# Antibody substitutions against a Ktedonobacteraceae peptidase-domain protein

The target is a peptidase S24/S26A/S26B/S26C domain-containing protein from Ktedonobacteraceae.

Target sequence (residues carry no prefix): MGCPFIGEVGGGFPSPAEGWRERALDISELLQDHREATFYMVVWGDSMQGAGIADGDLVVVDRALEAQNESIIIALVNDGFLVKRYTQREDGAVILYSAHPRFPPLPIMPQATFEVWGVVTYVVRSLRPGSSLRARLQRWGRREEP

Starting Fv (H: heavy, L: light, each chain numbered sequentially): VH: QVQLQESGPGLVKPSETLSLTCTVSGFLSDRYYWHWVRQAPGKGLEWLGVIDITSLDDYNTPFTSRLTISVDTSKNQFSLKLSSVTAADTAVYYCARDHLYVIDHWGQGTLVTVSS VL: EIVLTQSPDFQSVTPKEKVTITCRASQSVVGFLHWYQQKPDQSPKLLIKHADELESGIPSRFSGSGSGTDFTLTINSLEAEDAATYYCQQTSSYPWTFGQGTKLEIK

Predicted complex (target, then binder):
Amino acid sequence: MGCPFIGEVGGGFPSPAEGWRERALDISELLQDHREATFYMVVWGDSMQGAGIADGDLVVVDRALEAQNESIIIALVNDGFLVKRYTQREDGAVILYSAHPRFPPLPIMPQATFEVWGVVTYVVRSLRPGSSLRARLQRWGRREEP
Amino acid sequence: QVQLQESGPGLVKPSETLSLTCTVSGFLSDRYYWHWVRQAPGKGLEWLGVIDITSLDDYNTPFTSRLTISVDTSKNQFSLKLSSVTAADTAVYYCARDHLYVIDHWGQGTLVTVSS
Amino acid sequence: EIVLTQSPDFQSVTPKEKVTITCRASQSVVGFLHWYQQKPDQSPKLLIKHADELESGIPSRFSGSGSGTDFTLTINSLEAEDAATYYCQQTSSYPWTFGQGTKLEIK
Repeated sequence: MGCPFIGEVGGGFPSPAEGWRERALDISELLQDHREATFYMVVWGDSMQGAGIADGDLVVVDRALEAQNESIIIALVNDGFLVKRYTQREDGAVILYSAHPRFPPLPIMPQATFEVWGVVTYVVRSLRPGSSLRARLQRWGRREEP
Repeated sequence: QVQLQESGPGLVKPSETLSLTCTVSGFLSDRYYWHWVRQAPGKGLEWLGVIDITSLDDYNTPFTSRLTISVDTSKNQFSLKLSSVTAADTAVYYCARDHLYVIDHWGQGTLVTVSS
Repeated sequence: EIVLTQSPDFQSVTPKEKVTITCRASQSVVGFLHWYQQKPDQSPKLLIKHADELESGIPSRFSGSGSGTDFTLTINSLEAEDAATYYCQQTSSYPWTFGQGTKLEIK
């Protein structure tokens, strides 16, 4: 079940309230191009801050998408997950880049295990002061018993 | 094609602040980093620092106390301020664009002379 | 910081000859080594990125090779317009550093 979509808003004069109560928008359905391949992860650290992904953000990950050069991905490198900008050279060499000047590129060496686990498609961030998606997700996780 | 152009005073007195602006004719985006590099007359290239459009920055070690790089996305500009200059800061100053950790475009360069 | 040492510092060469310039890094830069050409009174111009990838618009007589610590820029048939100073640069870690330059002159 979704919530009403009201239309567009500008930074200037307010528009008349012309919302369409009949049009329900479910944000999870909107953000799921491939429902059975869509996953959520919480980001730790600042390495992608320049791309608008901050510590504690929730990212929407699509495992059905094929990464293109400069796609933001969840990479699985030597059994660890990283959020990075993906590139592959014509010779097949993979280099992962951060979106932060103080984080150097990560070339994937031939002996490393590497997989594009999924393509990051959206970011969700709490803008409420003192609010944390990380904490909310931790409480949600304690309710969901195996 | 992207073009970069440095502007600012060509003469700065010792102990004052050198201030330069780089105007970018192309698009500022989160895919690029913006650098300052200098070259003393007859000498090699020296990297000064970097900034992105969100104002994340980093500086070469000798300059961390004197150098500030800033960005104004509304004007497609980024700027350099180097305080407490001496004659050793006389150089041609270049602004530059980096894509995927490669400088692919350079400004024309502007000579700044530090002299009484 | 990573020191890049170029060799030679200066070379006077005859047109049509093969020219080789080397760059040695004080520690591995993997493949994050780039080559620039700077003609007198001009800004640097990118020639080769990632050790061996020719930049668009650069003549095919330029080539690069190497990985780790030892890199080479080659000009296979020197043209008069290639008289310039050549710099290597590493971007594997900050601070980014340049070699001291190699000046080529035409005999």

All structures and outcomes here come from computational predictions of the interface, not from measurement.

## Around the target's His100–Pro105 loop

Problem: What happens with H:Tyr33→Gly and H:Trp34→Leu in CDR-H1?

Solution: The mutant ranks far worse than the starting design, which remains the incumbent. H:Tyr33 originally rests against His100 and Pro101 and hydrogen-bonds to the backbone of Ser98 and His100, while H:Trp34 has no lasting target contact. The mutant cannot be placed reliably on the target. A flexible glycine beside a smaller hydrophobic residue may unsettle CDR-H1.

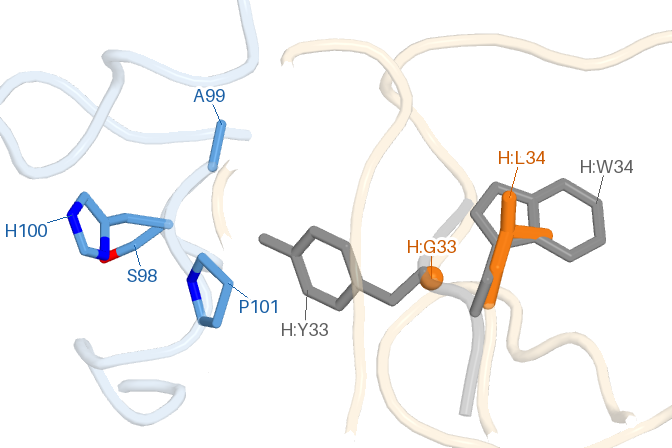
H:Tyr33→Gly and H:Trp34→Leu near Ser98, His100 and Pro101, with old side chains gray, new ones orange and target residues blue. Each close-up shows one of several predicted models, with close polar atoms joined by dashes; only those that persist from model to model count as bonds in the text.

Problem: How do H:Thr54→Ser and H:Asp57→Tyr in CDR-H2 fare with L:Phe32→Val in CDR-L1?

Solution: Predicted affinity decreases sharply, and no dependable binding geometry emerges. In the incumbent, H:Thr54 meets Gly50, H:Asp57 grazes Pro101 and Arg102, and L:Phe32 covers Ile95, Pro105 and Pro107. Valine is probably too small to span that hydrophobic patch, though any of the three substitutions could contribute.

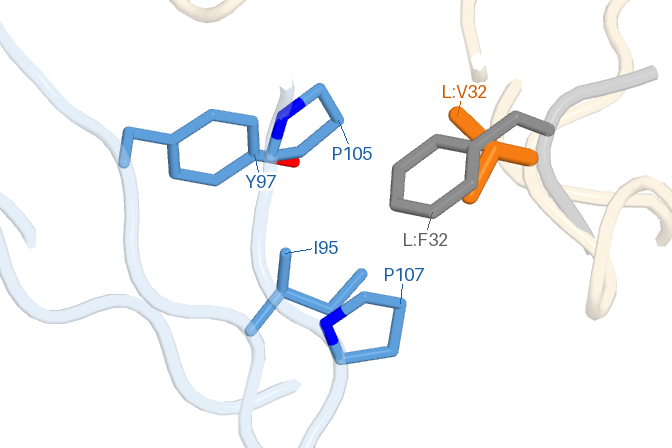
L:Phe32→Val beside Ile95, Tyr97, Pro105 and Pro107.

Problem: What comes of pairing H:Asp58→Ala in CDR-H2 with L:Tyr94→Leu in CDR-L3?

Solution: This mutant outperforms the starting design in silico and becomes the incumbent. L:Leu94 trades tyrosine's packing and backbone hydrogen bond at Pro101 for packing against Arg102, which H:Ala58 only brushes where aspartate packed. Leucine may suit the hydrocarbon stem of that arginine. Elsewhere, H:Tyr101 gains a hydrogen bond to the His100 backbone, H:Tyr33 loses its bond to Ser98, and H:Arg31 no longer sits near the like-charged Arg85. Neither substitution can be credited alone.

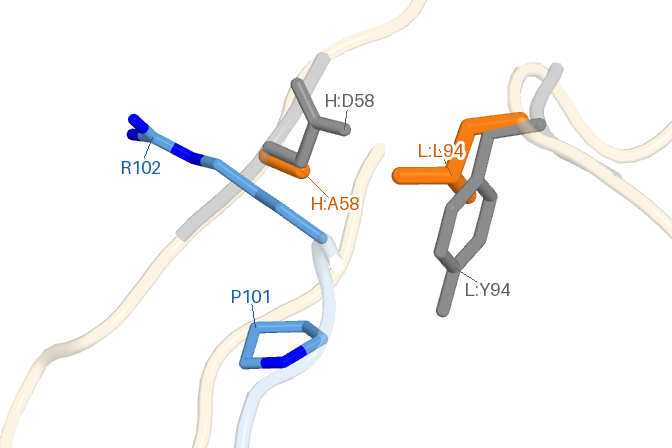
L:Tyr94→Leu and H:Asp58→Ala with Pro101 and Arg102.

Problem: What follows from H:Asp57→Trp together with H:Tyr101→Glu in CDR-H3 and L:Asp52→Gln in CDR-L2?

Solution: The combination is predicted to impair binding severely. H:Tyr101 lies against Tyr97, Pro104 and Pro105 and hydrogen-bonds to the backbone of His100 and Phe103. Glutamate keeps only the Pro105 contact, and its charge probably suits these rings poorly. H:Trp57 retains a backbone hydrogen bond to Arg102 without the salt bridge, and L:Gln52 exchanges the Arg89 salt bridge for a hydrogen bond to Asp91.

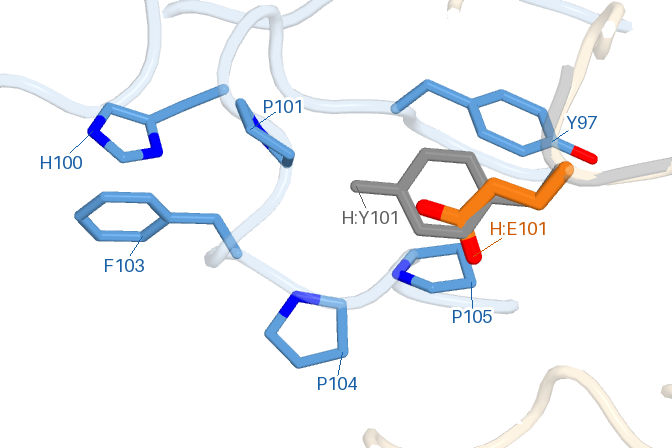
H:Tyr101→Glu among Tyr97, His100, Phe103, Pro104 and Pro105.

Problem: How does a mutant with H:Asp30→Ser in CDR-H1, H:Tyr101→Phe in CDR-H3 and L:Thr91→Arg in CDR-L3 compare?

Solution: It ranks worse than the incumbent. Lacking the hydroxyl, H:Phe101 packs against Phe103, Pro104 and Pro105 but loses both backbone hydrogen bonds and the Tyr97 contact. The other two positions only skim the target before and after. The H:Asp57 salt bridge to Arg102 and the H:His99 contacts with Glu70 also disappear, so the hydroxyl may be only part of the explanation.

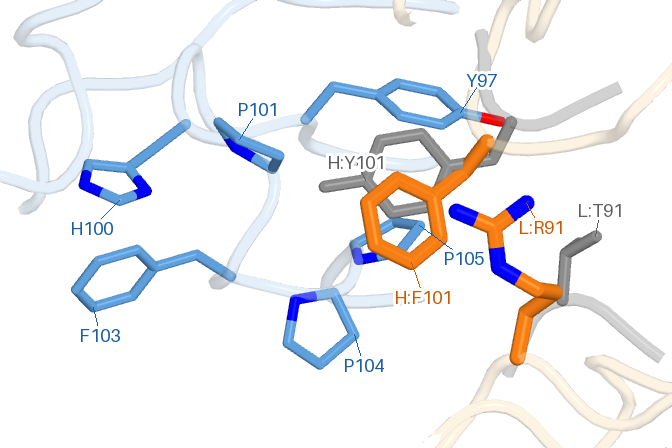
H:Tyr101→Phe and L:Thr91→Arg near Tyr97, Phe103, Pro104 and Pro105.

Problem: What do H:Asp52→Asn and H:Asp57→Glu, both in CDR-H2, do?

Solution: Together they are expected to hurt binding. H:Asn52, like the aspartate, scarcely reaches Gly50. H:Glu57 keeps the backbone hydrogen bond to Arg102 but loses the salt bridge despite its unchanged charge, and H:Thr54 stops packing against Gly50. These conservative substitutions may shift how the whole loop sits.

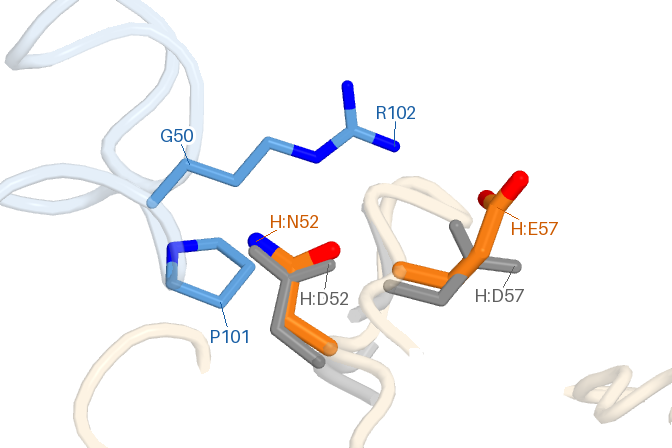
H:Asp57→Glu and H:Asp52→Asn with Gly50, Pro101 and Arg102.

## The charged patch at Glu70 and Arg85

Problem: What is the effect of H:Arg31→Thr and H:Tyr33→Gln in CDR-H1, plus L:Ser92→Ala in CDR-L3?

Solution: Predicted affinity increases, and all three carry forward in the new incumbent. H:Thr31 gives up arginine's salt bridge to Glu70 and settles against Arg85, which now forms a salt bridge with H:Asp30. Removing a neighboring positive charge plausibly favors that pairing, though no mutant isolates it. H:Gln33 still meets Pro101 but loses tyrosine's His100 contacts, so an aromatic ring appears dispensable here. L:Ala92, like serine, only grazes Pro104 and Pro105.

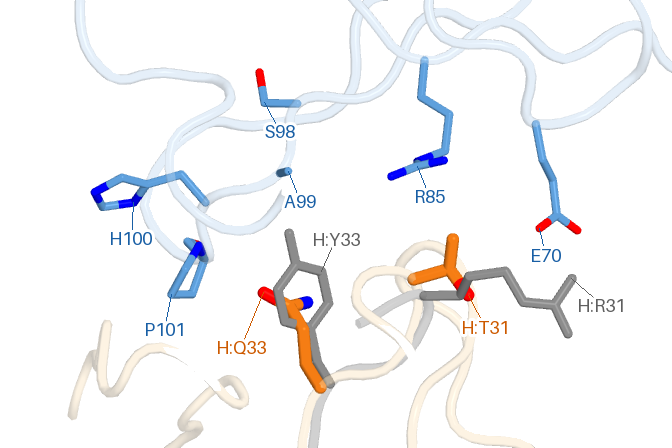
H:Tyr33→Gln and H:Arg31→Thr near Glu70, Arg85, His100 and Pro101.

## The flanks at Gly50 and Pro107

Problem: How does H:Thr54→Val fare alongside L:Val30→Tyr in CDR-L1?

Solution: The pair underperforms in silico. Threonine packs against Gly50, whereas H:Val54 makes only glancing contact with Gln49 and Gly50. Valine puts a methyl in place of the hydroxyl, which may be less welcome beside the polar backbone of a glycine. L:Tyr30 preserves the Pro107 contact, and L:Glu53 gains packing against Arg89.

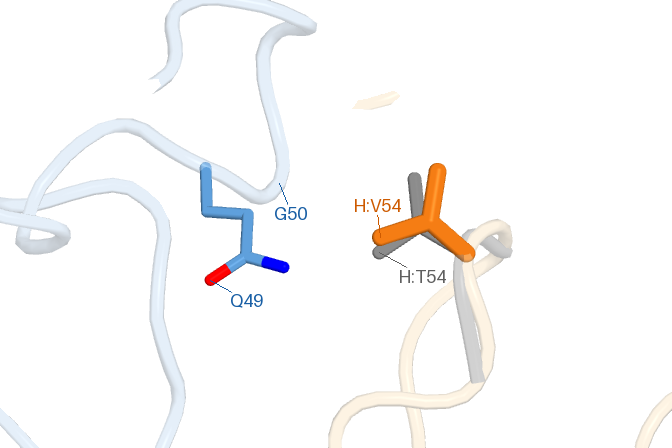
H:Thr54→Val beside Gln49 and Gly50.

Problem: What if L:Val30→Tyr comes with H:Tyr32→His in CDR-H1?

Solution: Predicted affinity is essentially unchanged, so the incumbent stays. Neither residue at H:32 engages the target steadily. L:Tyr30 reaches Met109 as well as Pro107, without evident benefit. Its apparent tolerance here points toward H:Val54 as the previous mutant's liability.

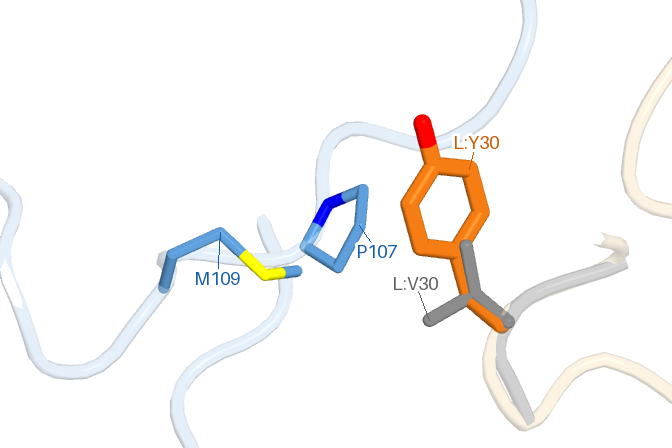
L:Val30→Tyr beside Pro107 and Met109.

Problem: Where does H:Thr54→Val with L:Thr91→Ser rank?

Solution: It ranks worse than the incumbent. H:Val54 again loosens the contact with Gly50, while L:Ser91, like threonine, merely brushes Pro105. The heavy-chain substitution is the likelier cause.

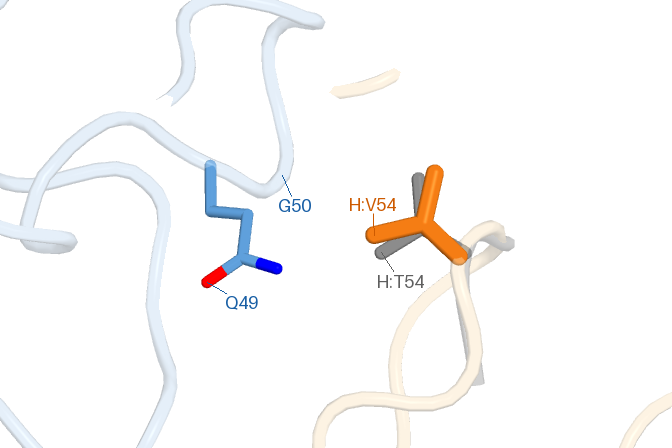
H:Thr54→Val with Gln49 and Gly50.

Problem: What results from H:Thr54→Arg, H:Asp57→Ser and L:Leu94→Val?

Solution: The mutant ranks about level with the incumbent and is not kept. H:Arg54 hydrogen-bonds to the Gly50 backbone and lies along Gly50 and Gly52. H:Ser57 keeps the backbone hydrogen bond to Arg102 but cannot form the salt bridge, and the shorter L:Val94 hardly reaches Pro101 or Arg102. Gains at the glycine loop may offset losses at Arg102.

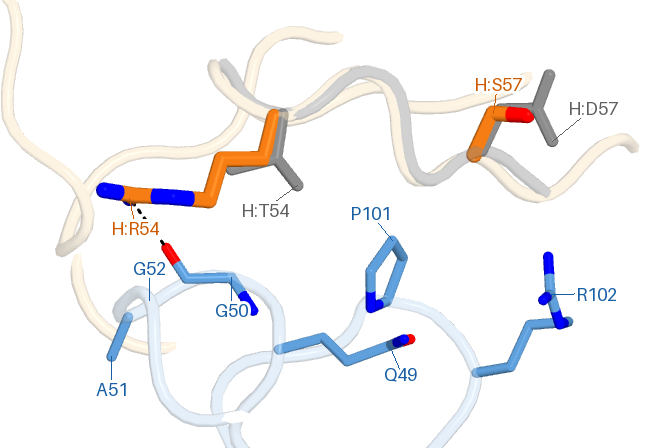
H:Thr54→Arg and H:Asp57→Ser near Gly50, Gly52 and Arg102.

## Arg89, Tyr97 and the surrounding loops

Problem: How do the light-chain substitutions L:Val30→Ala and L:Asp52→Arg perform?

Solution: They are expected to hurt binding greatly. L:Ala30 loses valine's contact with Pro107. L:Arg52 forms a salt bridge with Asp91 in place of the one to Arg89, and L:His50 now packs against Arg89. The new contacts apparently cannot make up for a positive charge near Arg89, the lost proline contact, or both.

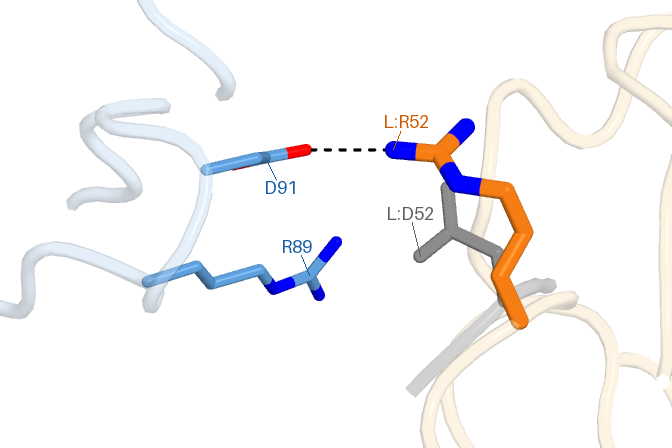
L:Asp52→Arg with Arg89 and Asp91.

Problem: What happens when H:Trp34→Leu and H:Thr54→Val join L:Leu33→Val in CDR-L1?

Solution: Predicted affinity decreases. Positions H:34 and L:33 have no stable target contact before or after, and this time H:Val54 stays against Gly50, so the contacts do not explain the result. Still, all three mutants carrying H:Val54 underperform, suggesting that lost polarity matters more than lost packing.

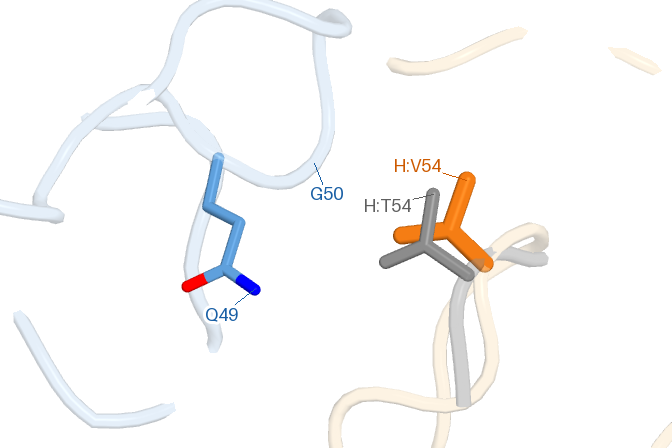
H:Thr54→Val near Gln49 and Gly50.

Problem: What about combining H:Trp34→Leu, L:Val30→Tyr and L:Thr91→Ser?

Solution: In silico, the mutant roughly matches the incumbent without replacing it. H:Leu34 makes no steady contact, L:Tyr30 rests on Pro107 and L:Ser91 skims Pro105, although H:Val50 loses its packing against Pro101. Each substitution has already appeared with H:Val54 in a mutant that ranks worse, so their joint neutrality strengthens the case against that valine. It also suggests that H:Gly33, more than H:Leu34, accounts for the first mutant's result.

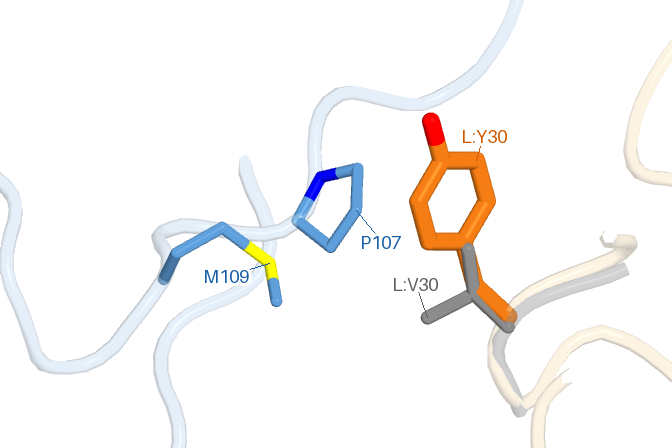
L:Val30→Tyr with Pro107 and Met109.

Problem: How does the design respond to H:Thr31→Ser, H:Tyr101→Leu and L:Asp52→Glu?

Solution: These substitutions are predicted to impair binding. H:Ser31 only brushes Glu70 and Arg85, losing threonine's packing. H:Leu101 retains Tyr97 and Pro105 but gives up Pro104 and both backbone hydrogen bonds. L:Glu52 loses the Arg89 salt bridge, suggesting that length matters there as well as charge. L:Phe32 gains a contact with Tyr97, apparently too little to compensate.

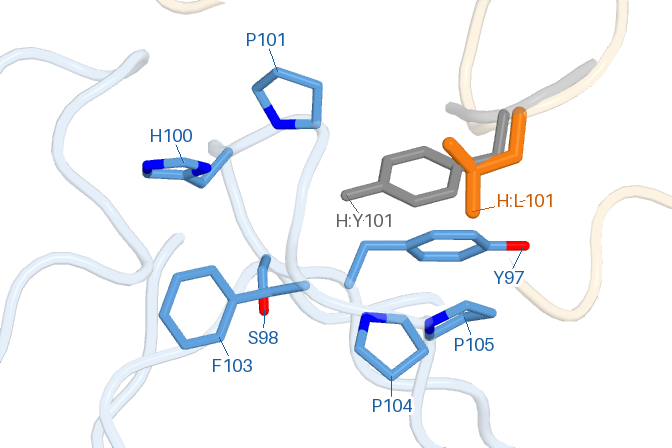
H:Tyr101→Leu among Tyr97, His100, Phe103, Pro104 and Pro105.

## The whole interface

The best design overall carries H:Arg31→Thr, H:Tyr33→Gln, H:Asp58→Ala, L:Ser92→Ala and L:Tyr94→Leu. It ranks far better than the starting design, and its interface is predicted with moderate confidence.

Final sequence: VH: QVQLQESGPGLVKPSETLSLTCTVSGFLSDTYQWHWVRQAPGKGLEWLGVIDITSLDAYNTPFTSRLTISVDTSKNQFSLKLSSVTAADTAVYYCARDHLYVIDHWGQGTLVTVSS VL: EIVLTQSPDFQSVTPKEKVTITCRASQSVVGFLHWYQQKPDQSPKLLIKHADELESGIPSRFSGSGSGTDFTLTINSLEAEDAATYYCQQTASLPWTFGQGTKLEIK

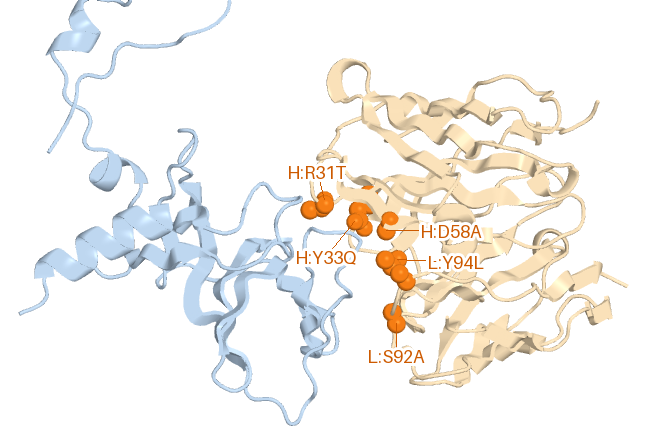
The final complex, with the target pale blue, the binder pale orange and side chains that differ from the start as orange spheres.

The predictions favor a binder that covers the target's proline-rich loop. Tyrosine at H:101 supplies both ring packing and hydrogen bonds to the target backbone, and phenylalanine at L:32 spans Ile95, Pro105 and Pro107. H:Gln33 and H:Leu56 meet Pro101, L:Leu94 meets Arg102, and either valine or tyrosine at L:30 covers Pro107.

Around this core, they favor aspartates facing the target's arginines: H:30 with Arg85, H:57 with Arg102 and L:52 with Arg89. Uncharged threonine suits H:31, while H:54 appears to want both packing and polarity, as threonine or arginine provides.

Because substitutions come in groups, individual liabilities are inferred. The predictions argue most consistently against valine at H:54 and against replacing H:Tyr101 or L:Asp52, even conservatively. With less evidence, they also disfavor glycine at H:33 and smaller side chains at L:30 and L:32.